Mutational study of a minibinder against a Providencia Sel1 repeat protein

The target was a Sel1 repeat protein from Providencia, possibly a single domain of the full protein. Its binding site was mostly helical and mixed acidic side chains with methionines, aromatic residues and other nonpolar groups.

Target sequence: MTSLFKKLQRFLGVTSPDLLPLNELMLNAKSGDAQAQYQIATLYDVGEGVEEDEAKAIEWYLKAATQGHSQAQYMMGMMCETSEHLSIESHRALEWFLKSAAQGNSDALGHLEAIGYSNKK

Starting minibinder, 79 residues: KRRRRYRRILLRFNRARERAGGSLSRDELIDLLVAAIAKELGETDRSSYARLRDELRPEAGSNPFSPAFIRKFVKRVLA

The two are predicted to dock like this:
């Protein structure tokens, strides 16, 4: 057995010792902490520690994104492209990606490059 | 449904990168991406991990990973 396999188990979320307890994270998110809001959203998105709920994930991503959280803005862009809950909002994905990229977010910059977006616009 | 899985794989990968603290070698990035894909597919046994890693390494290209590469690879694996 290799240490790589144990790393795999840890990264796959069998345990997540780097995250605050869910109740503490939720209290911080409700008090307006944008990083906590982003983190709560990711838990609902992948179903870690809570039952997977894409609609709740979007609600929390949006709260963080409207406060300027660049990774949450990137995720709002991805949700606009991929979620049935936002199917009529798909045209707004670019707006979110641009907000995220303006803050230097590497995932958003990479996504804009991948879809062929020009900086002049 | 495949586009949703792709988004979730990217999320798992990015969360793992954040936990790792940012300065990762190419091989470490490959391992994290394999782990993210394996988790989303529900194929987290050792042989599935080895298979995915063997498929990914020849195509990963140079550093850093791009969302475009990840999207193409995941789309092929999920097909």
């Amino acid at each position: 057995m290799t240490s790589l396999f144990k790393k795999l188990q840890r990264f796959l979320g069998v345990t997540s010792p780097d995250l605050l307890p869910l109740n503490e994270l939720m209290l911080n998110a409700k008090s307006g902490d944008a990083q906590a809001q982003y983190q709560i959203a990711t838990l609902y998105d992948v179903g870690e520690g809570v039952e997977e709920d894409e609609a709740k994930a979007i609600e929390w991503y949006l709260k963080a994104a409207t406060q300027g959280h660049s990774q949450a803005q990137y995720m709002m862009g991805m949700m606009c492209e991929t979620s049935e809950h936002l199917s009529i909002e798909s045209h707004r994905a670019l707006e979110w990606f641009l907000k995220s990229a303006a803050q230097g977010n590497s995932d958003a910059l990479g996504h804009l490059e991948a879809i062929g977006y020009s900086n002049k616009k | 449904k495949r586009r949703r899985r792709y988004r979730r794989i990217l999320l798992r990968f990015n969360r793992a990168r954040e936990r790792a603290g940012g300065s990762l070698s190419r091989d470490e990035l490959i391992d994290l991406l394999v782990a993210a894909i394996a988790k989303e597919l529900g194929e987290t046994d050792r042989s599935s991990y080895a298979r995915l890693r063997d498929e990914l390494r020849p195509e990963a290209g140079s550093n850093p990973f791009s969302p475009a590469f990840i999207r193409k690879f995941v789309k092929r694996v999920l097909a």

All structures and binding effects described here were predicted by computation, and none was measured.

In the starting model, binder helix 1 presented a row of arginines to target D45, E48, E52, E54 and D107. Binder helices 2 and 3 met the target's nonpolar N-terminal helix, and helix 4 lay against target G110, H111 and A114. Each variant was built on and compared with the current lead, initially the starting design. Mutations always refer to the binder.

Variant 1 combined R7H and R46M, and computed binding went down. Binder R7 had formed salt bridges with target D45 and E54, hydrogen-bonded to T82 and lain against M75, M78 and M79, while binder R46 had touched target F5. The variant could not be placed reliably on the target. Histidine, shorter and mostly uncharged, probably could not take over the arginine's network, though R46M may have contributed.

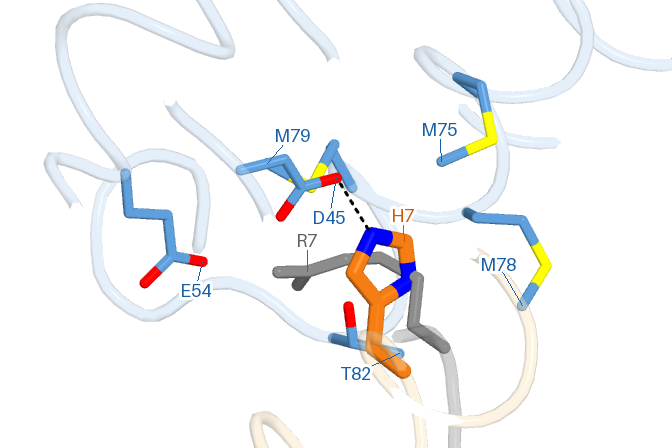
R7H near target D45, E54, M75, M78, M79 and T82, with the old side chain gray, the new one orange and target residues blue. Dashes in these pictures mark polar contacts in a single prediction; the discussion ignores those that don't recur across predictions.

Variant 2, with K39Y, R53F and A68E, was predicted to be neutral. Binder Y39 and E68 only grazed target L12 and A114, where their predecessors had packed, and F53 lost a marginal contact with target L4. Binder A35 also left target L12, while binder R71 gained packing against target H111. These small peripheral contacts appeared to be exchangeable.

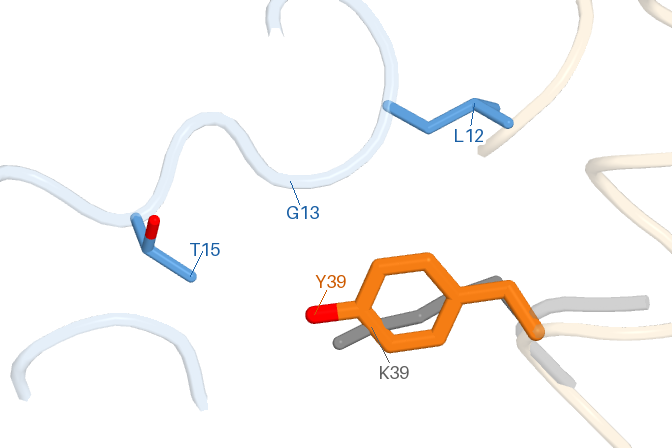
K39Y beside target L12, G13 and T15.

Variant 3 carried R7H, R8Q and L11Y and was predicted to bind far worse. Besides the R7 network, the lead had binder R8 bonded to target E52 and the D45 backbone, and binder L11 nestled against target T42, D45 and V46. No dependable binding mode emerged. Both variants containing R7H had now behaved this way, which implicated that mutation without isolating it.

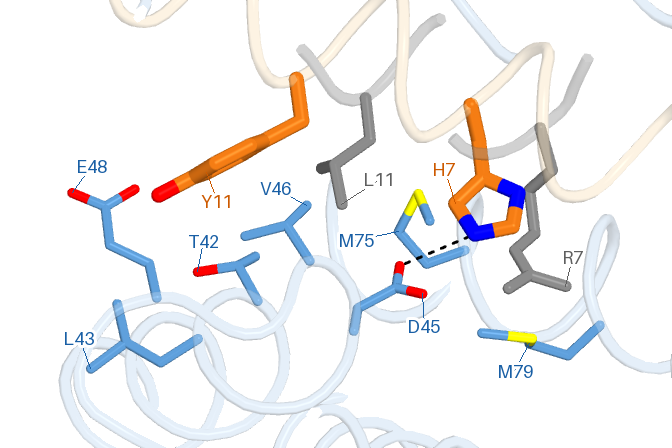
R7H and L11Y among target T42, D45, V46, M75 and M79.

In variant 4, L32E and R71L left computed binding about the same. Binder position 32 lost its packing against target F11, position 71 lost its hydrogen bond to target H111, and binder A35 came off target L12 as the binder shifted. At this stage, helices 2 and 4 seemed to contribute little.

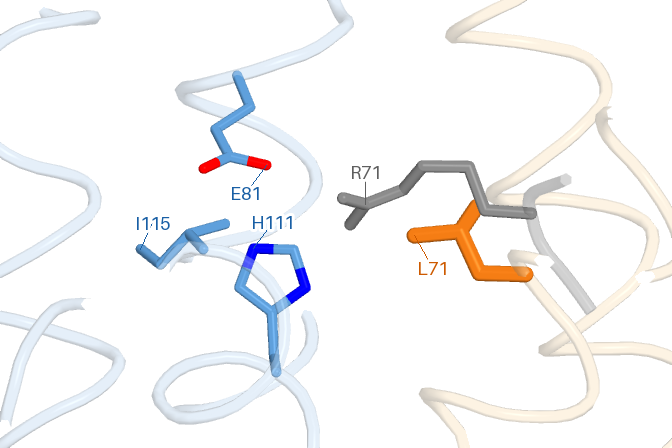
R71L near target E81, H111 and I115.

Variant 5 introduced L32N, K39E and R71S, a combination also predicted to be neutral. The contacts of these positions with target F11, L12 and H111 all lapsed, as did that of binder A35 with target L12. Presumably the unchanged helix 1 held the complex together.

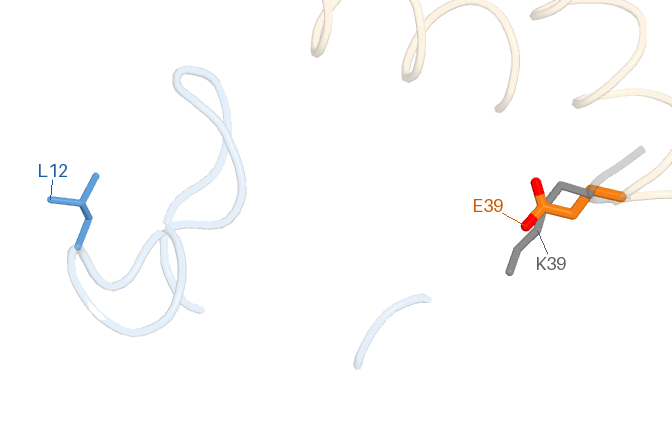
K39E next to target L12.

Variant 6 paired R15L with T44I and was predicted to bind about as well as the current lead. Binder position 15 traded a salt bridge with target E48 for packing against T42, and I44 stayed at the fringe of target F5. Binder R19 gained contact with target S16, but binder L11 and R12 lost theirs with target T42 and V46, respectively. Gains and losses may have cancelled.

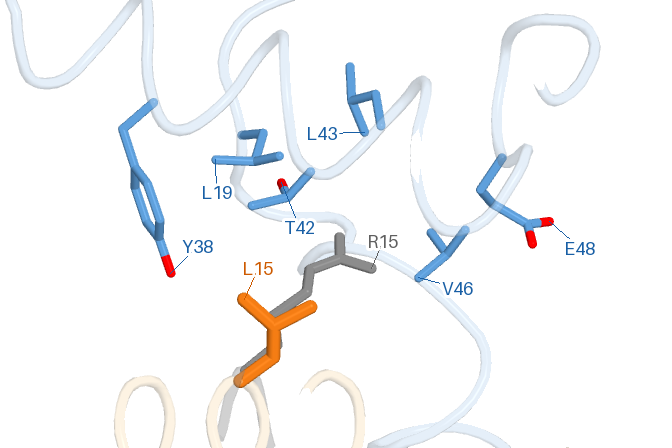
R15L among target Y38, T42, V46 and E48.

With R15W and L32M, variant 7 showed essentially unchanged computed binding. The tryptophan gave up the salt bridge to target E48 and spread across T15, S16, P17, T42 and V46, while the methionine preserved contact with target F11. Binder R8 exchanged its hydrogen bond to the target D45 backbone for packing. Covering more surface thus brought no evident advantage.

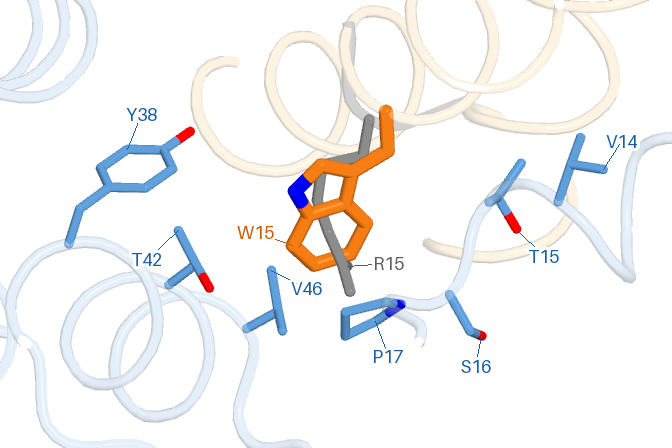
R15W against target T15, S16, P17, T42 and V46.

Variant 8, carrying P58E and A68V, was predicted to stabilize the complex. Binder A68 had rested on target A114, whereas the larger valine packed against target E113. Position 58 made no lasting target contact before or after. Valine may have fitted the edge of the site better, or removing a proline may have helped binder helix 3, but the two effects were not separated. This variant became the current lead.

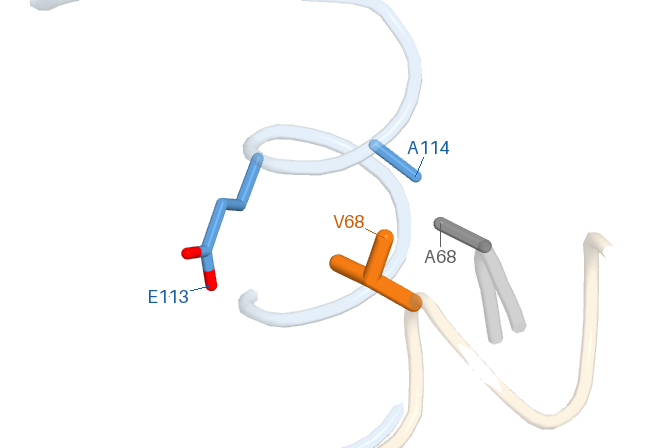
A68V beside target E113 and A114.

Variant 9 added N14S and A35Q, and computed binding went up. Binder N14 had hydrogen-bonded to target D107, and the serine bonded to both D107 and Q71. Binder Q35 did not keep the alanine's contact with target L12, and binder A16 and L32 came away from target F11. A compact hydroxyl fitting between two polar partners was a plausible source of the gain, although N14S was not tested alone. Both mutations were carried forward.

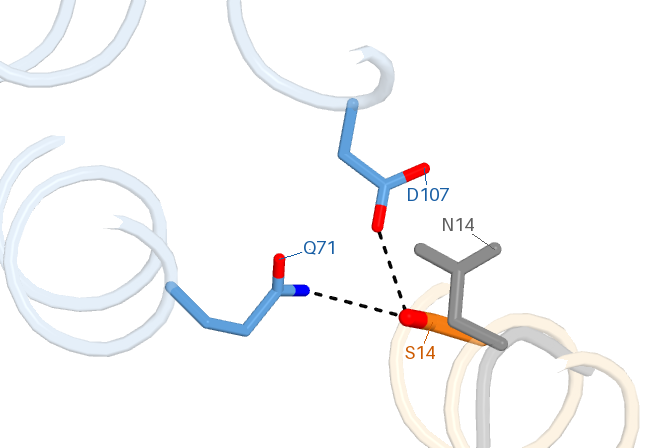
N14S with target Q71 and D107.

The R3H, E18A and E28W mutations of variant 10 were predicted to diminish binding. Histidine still lay against target T82 but lacked the arginine's hydrogen bond to the target E81 backbone. Binder A18 lost faint contacts with target Y38 and Q71, and position 28 remained off the interface. The missing hydrogen bond was an uncertain explanation, since changes within the binder could also have mattered.

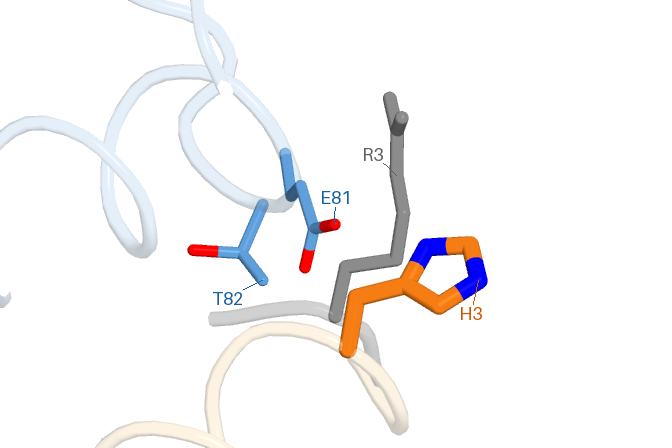
R3H next to target E81 and T82.

Variant 11 combined R4F and L32V and was predicted to be strongly deleterious. Binder R4 had formed a salt bridge with target E52, whereas phenylalanine found no stable partner, and binder R3 lost its bond to the target E81 backbone. Binder V32 reached target L12, binder A20 and L24 reached target F11, and binder E18 bonded to target Y38. These additions apparently could not make up for the lost charge pair.

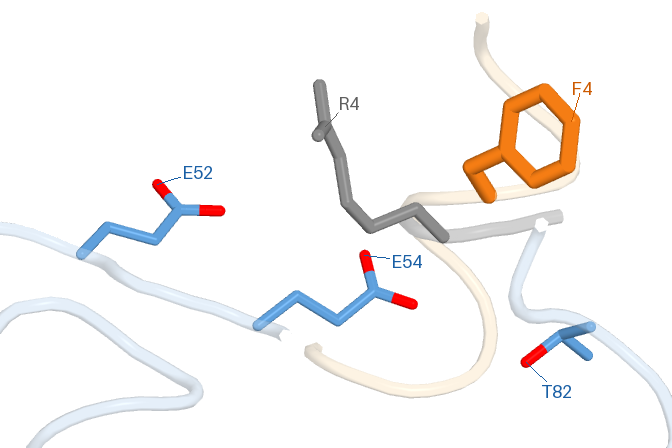
R4F near target E52, E54 and T82.

Variant 12, with R3K, R15L and R46E, was predicted to boost binding. The binder shifted, and L15 packed against target V14 in place of the arginine's contacts with T42 and E48. Binder K3 stayed on target T82, and binder E46 only brushed target M1. The bonds from binder positions 3 and 8 to the backbones of target E81 and D45 disappeared, so neither was essential. R15L had been part of a neutral pair in variant 6, which suggested that any benefit from it depended on the surrounding sequence or the shifted fit. All three mutations entered the current lead.

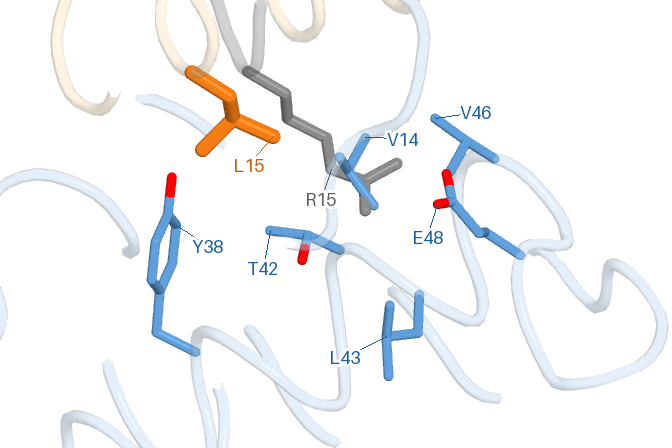
R15L among target V14, Y38, T42 and E48.

In variant 13, D27E and D45N were predicted to be neutral. Neither binder position engaged the target before or after these conservative changes. Binder R8 regained its hydrogen bond to the backbone of target D45 without apparent benefit, and the mutations were not kept.

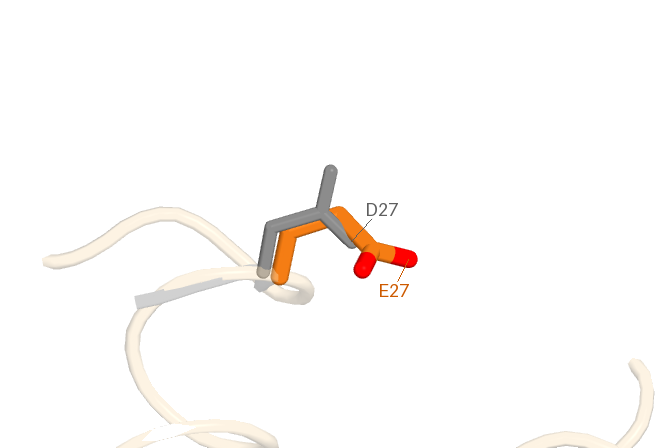
D27E, with no target residue close enough to be drawn.

Computed binding fell sharply for variant 14, which carried R4M and R12I. Methionine could not maintain the salt bridge to target E52, and isoleucine gave up the arginine's packing against target V46 for a glancing contact with target L8. The binder also moved on the target. This second large drop involving position 4 supported a need for positive charge there, though R12I could have shared the blame.

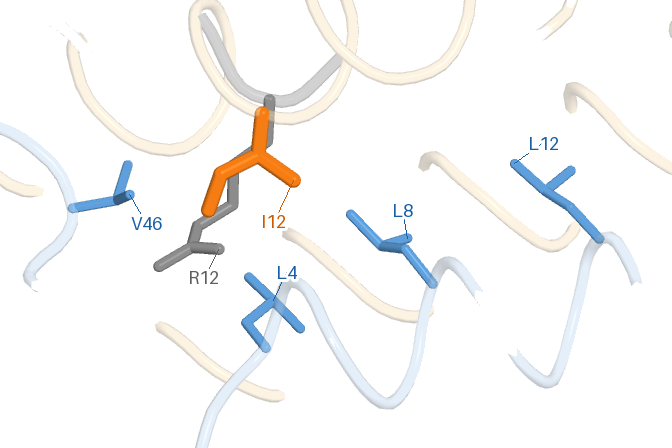
R12I with target L4, L8, L12 and V46.

Variant 15 contained R8Q, D45N and S66N and was predicted to destabilize the complex severely. Binder R8 had lain against target V46 and formed a salt bridge with E52. Glutamine hydrogen-bonded to target E52 and the D45 backbone, but offered no charge. Both mutated loop positions stayed off the interface, and new contacts from binder A16 and Q35 to target L12 and F5 did not compensate. With D45N already tolerated in variant 13, loss of the arginine was the likeliest cause.

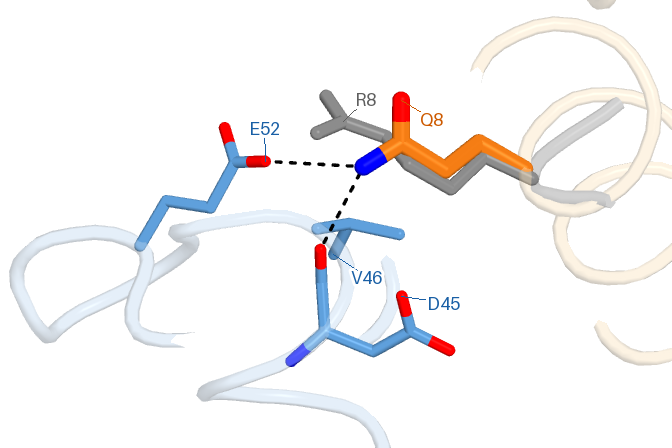
R8Q beside target D45, V46 and E52.

Variant 16, pairing K39E with R71Y, was predicted to bind much worse. In the current lead, binder K39 rested on target L12, while binder R71 hydrogen-bonded to target Y74 and H111 and packed against the latter. Neither replacement held a contact, although binder R4 gained a salt bridge to target E54. R71 had more interactions than in the starting design, which might explain why its replacement had been tolerated in variants 4 and 5.

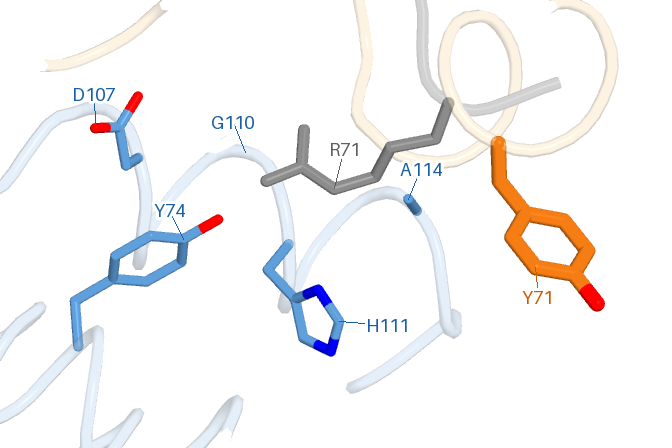
R71Y near target Y74, D107 and H111.

For variant 17, Q35L and R71Y sent computed binding steeply down. Leucine retained the glutamine's contacts in the current lead, target L8 and L12, and added F5. Tyrosine again failed to engage target Y74 or H111. Binder P67 slid from target G110 to A114, binder V68 left target E113, and binder R7 lost packing against target T82. As the mutation shared with variant 16, R71Y was the main suspect.

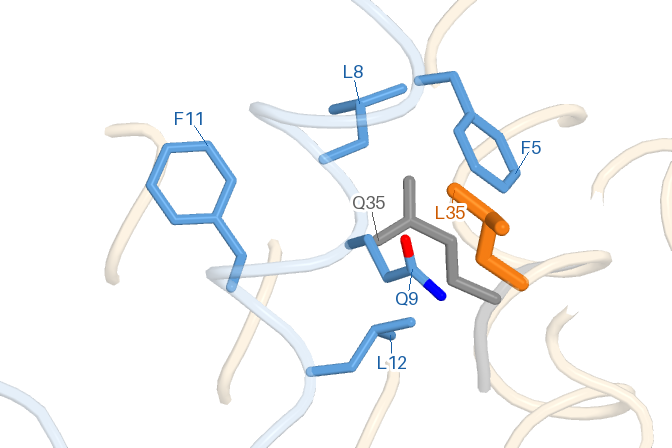
Q35L among target F5, L8 and L12.

Variant 18 combined L32Y and R71F and was predicted to be deleterious. Binder Y32 kept contact with target F11 and added L8. Binder F71 packed against target H111 and A114 but could not form the arginine's hydrogen bonds, and binder R7 again lost packing against target T82. The drop was smaller than in the R71Y variants, perhaps because the ring kept some contact.

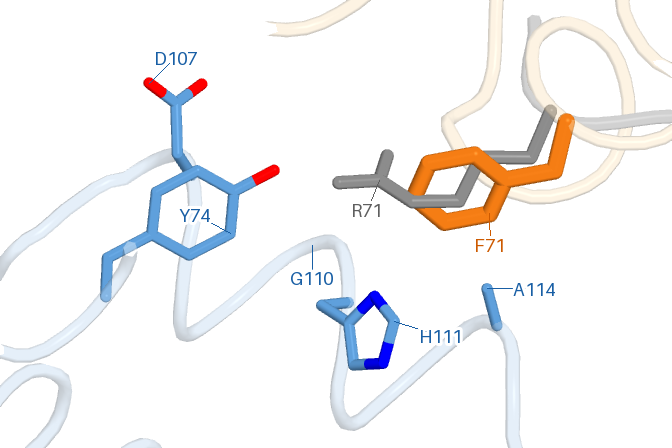
R71F near target Y74, H111 and A114.

The best design overall was variant 12, which was predicted to bind far better than the start and had a confidently modelled interface. It carried R3K, N14S, R15L, A35Q, R46E, P58E and A68V.

Final sequence: KRKRRYRRILLRFSLARERAGGSLSRDELIDLLVQAIAKELGETDESSYARLRDELREEAGSNPFSPVFIRKFVKRVLA

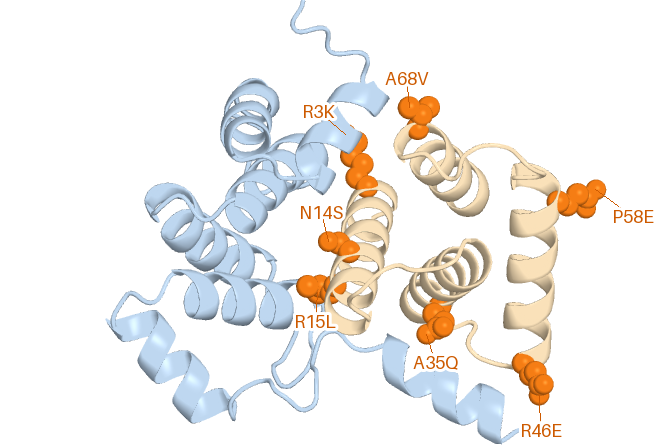
The whole final complex, with the target pale blue, the binder pale orange and side chains that differ from the start as orange spheres.

Because every variant held several mutations, the preferences of single positions remained inferences. Above all, the predictions favored arginines at binder positions 4, 7 and 8, facing target D45, E52 and E54, with R7 also lying across the target's methionines. Around them, the favored design packed binder Y6, L11 and R12 against target M78, T42 and V46, respectively, and paired binder R17 with target D107. It had a positive residue at position 3, a small hydrogen-bonding residue at 14 for target Q71 and D107, and leucine at 15, where charge was dispensable. On helix 4, the predictions favored valine at 68 and, in the improved design, arginine at 71 to bond with target Y74 and H111. They disfavored uncharged replacements at binder positions 4, 7 and 8 and aromatic rings at 71, and extra nonpolar contact with the target's N-terminal helix did not offset such losses.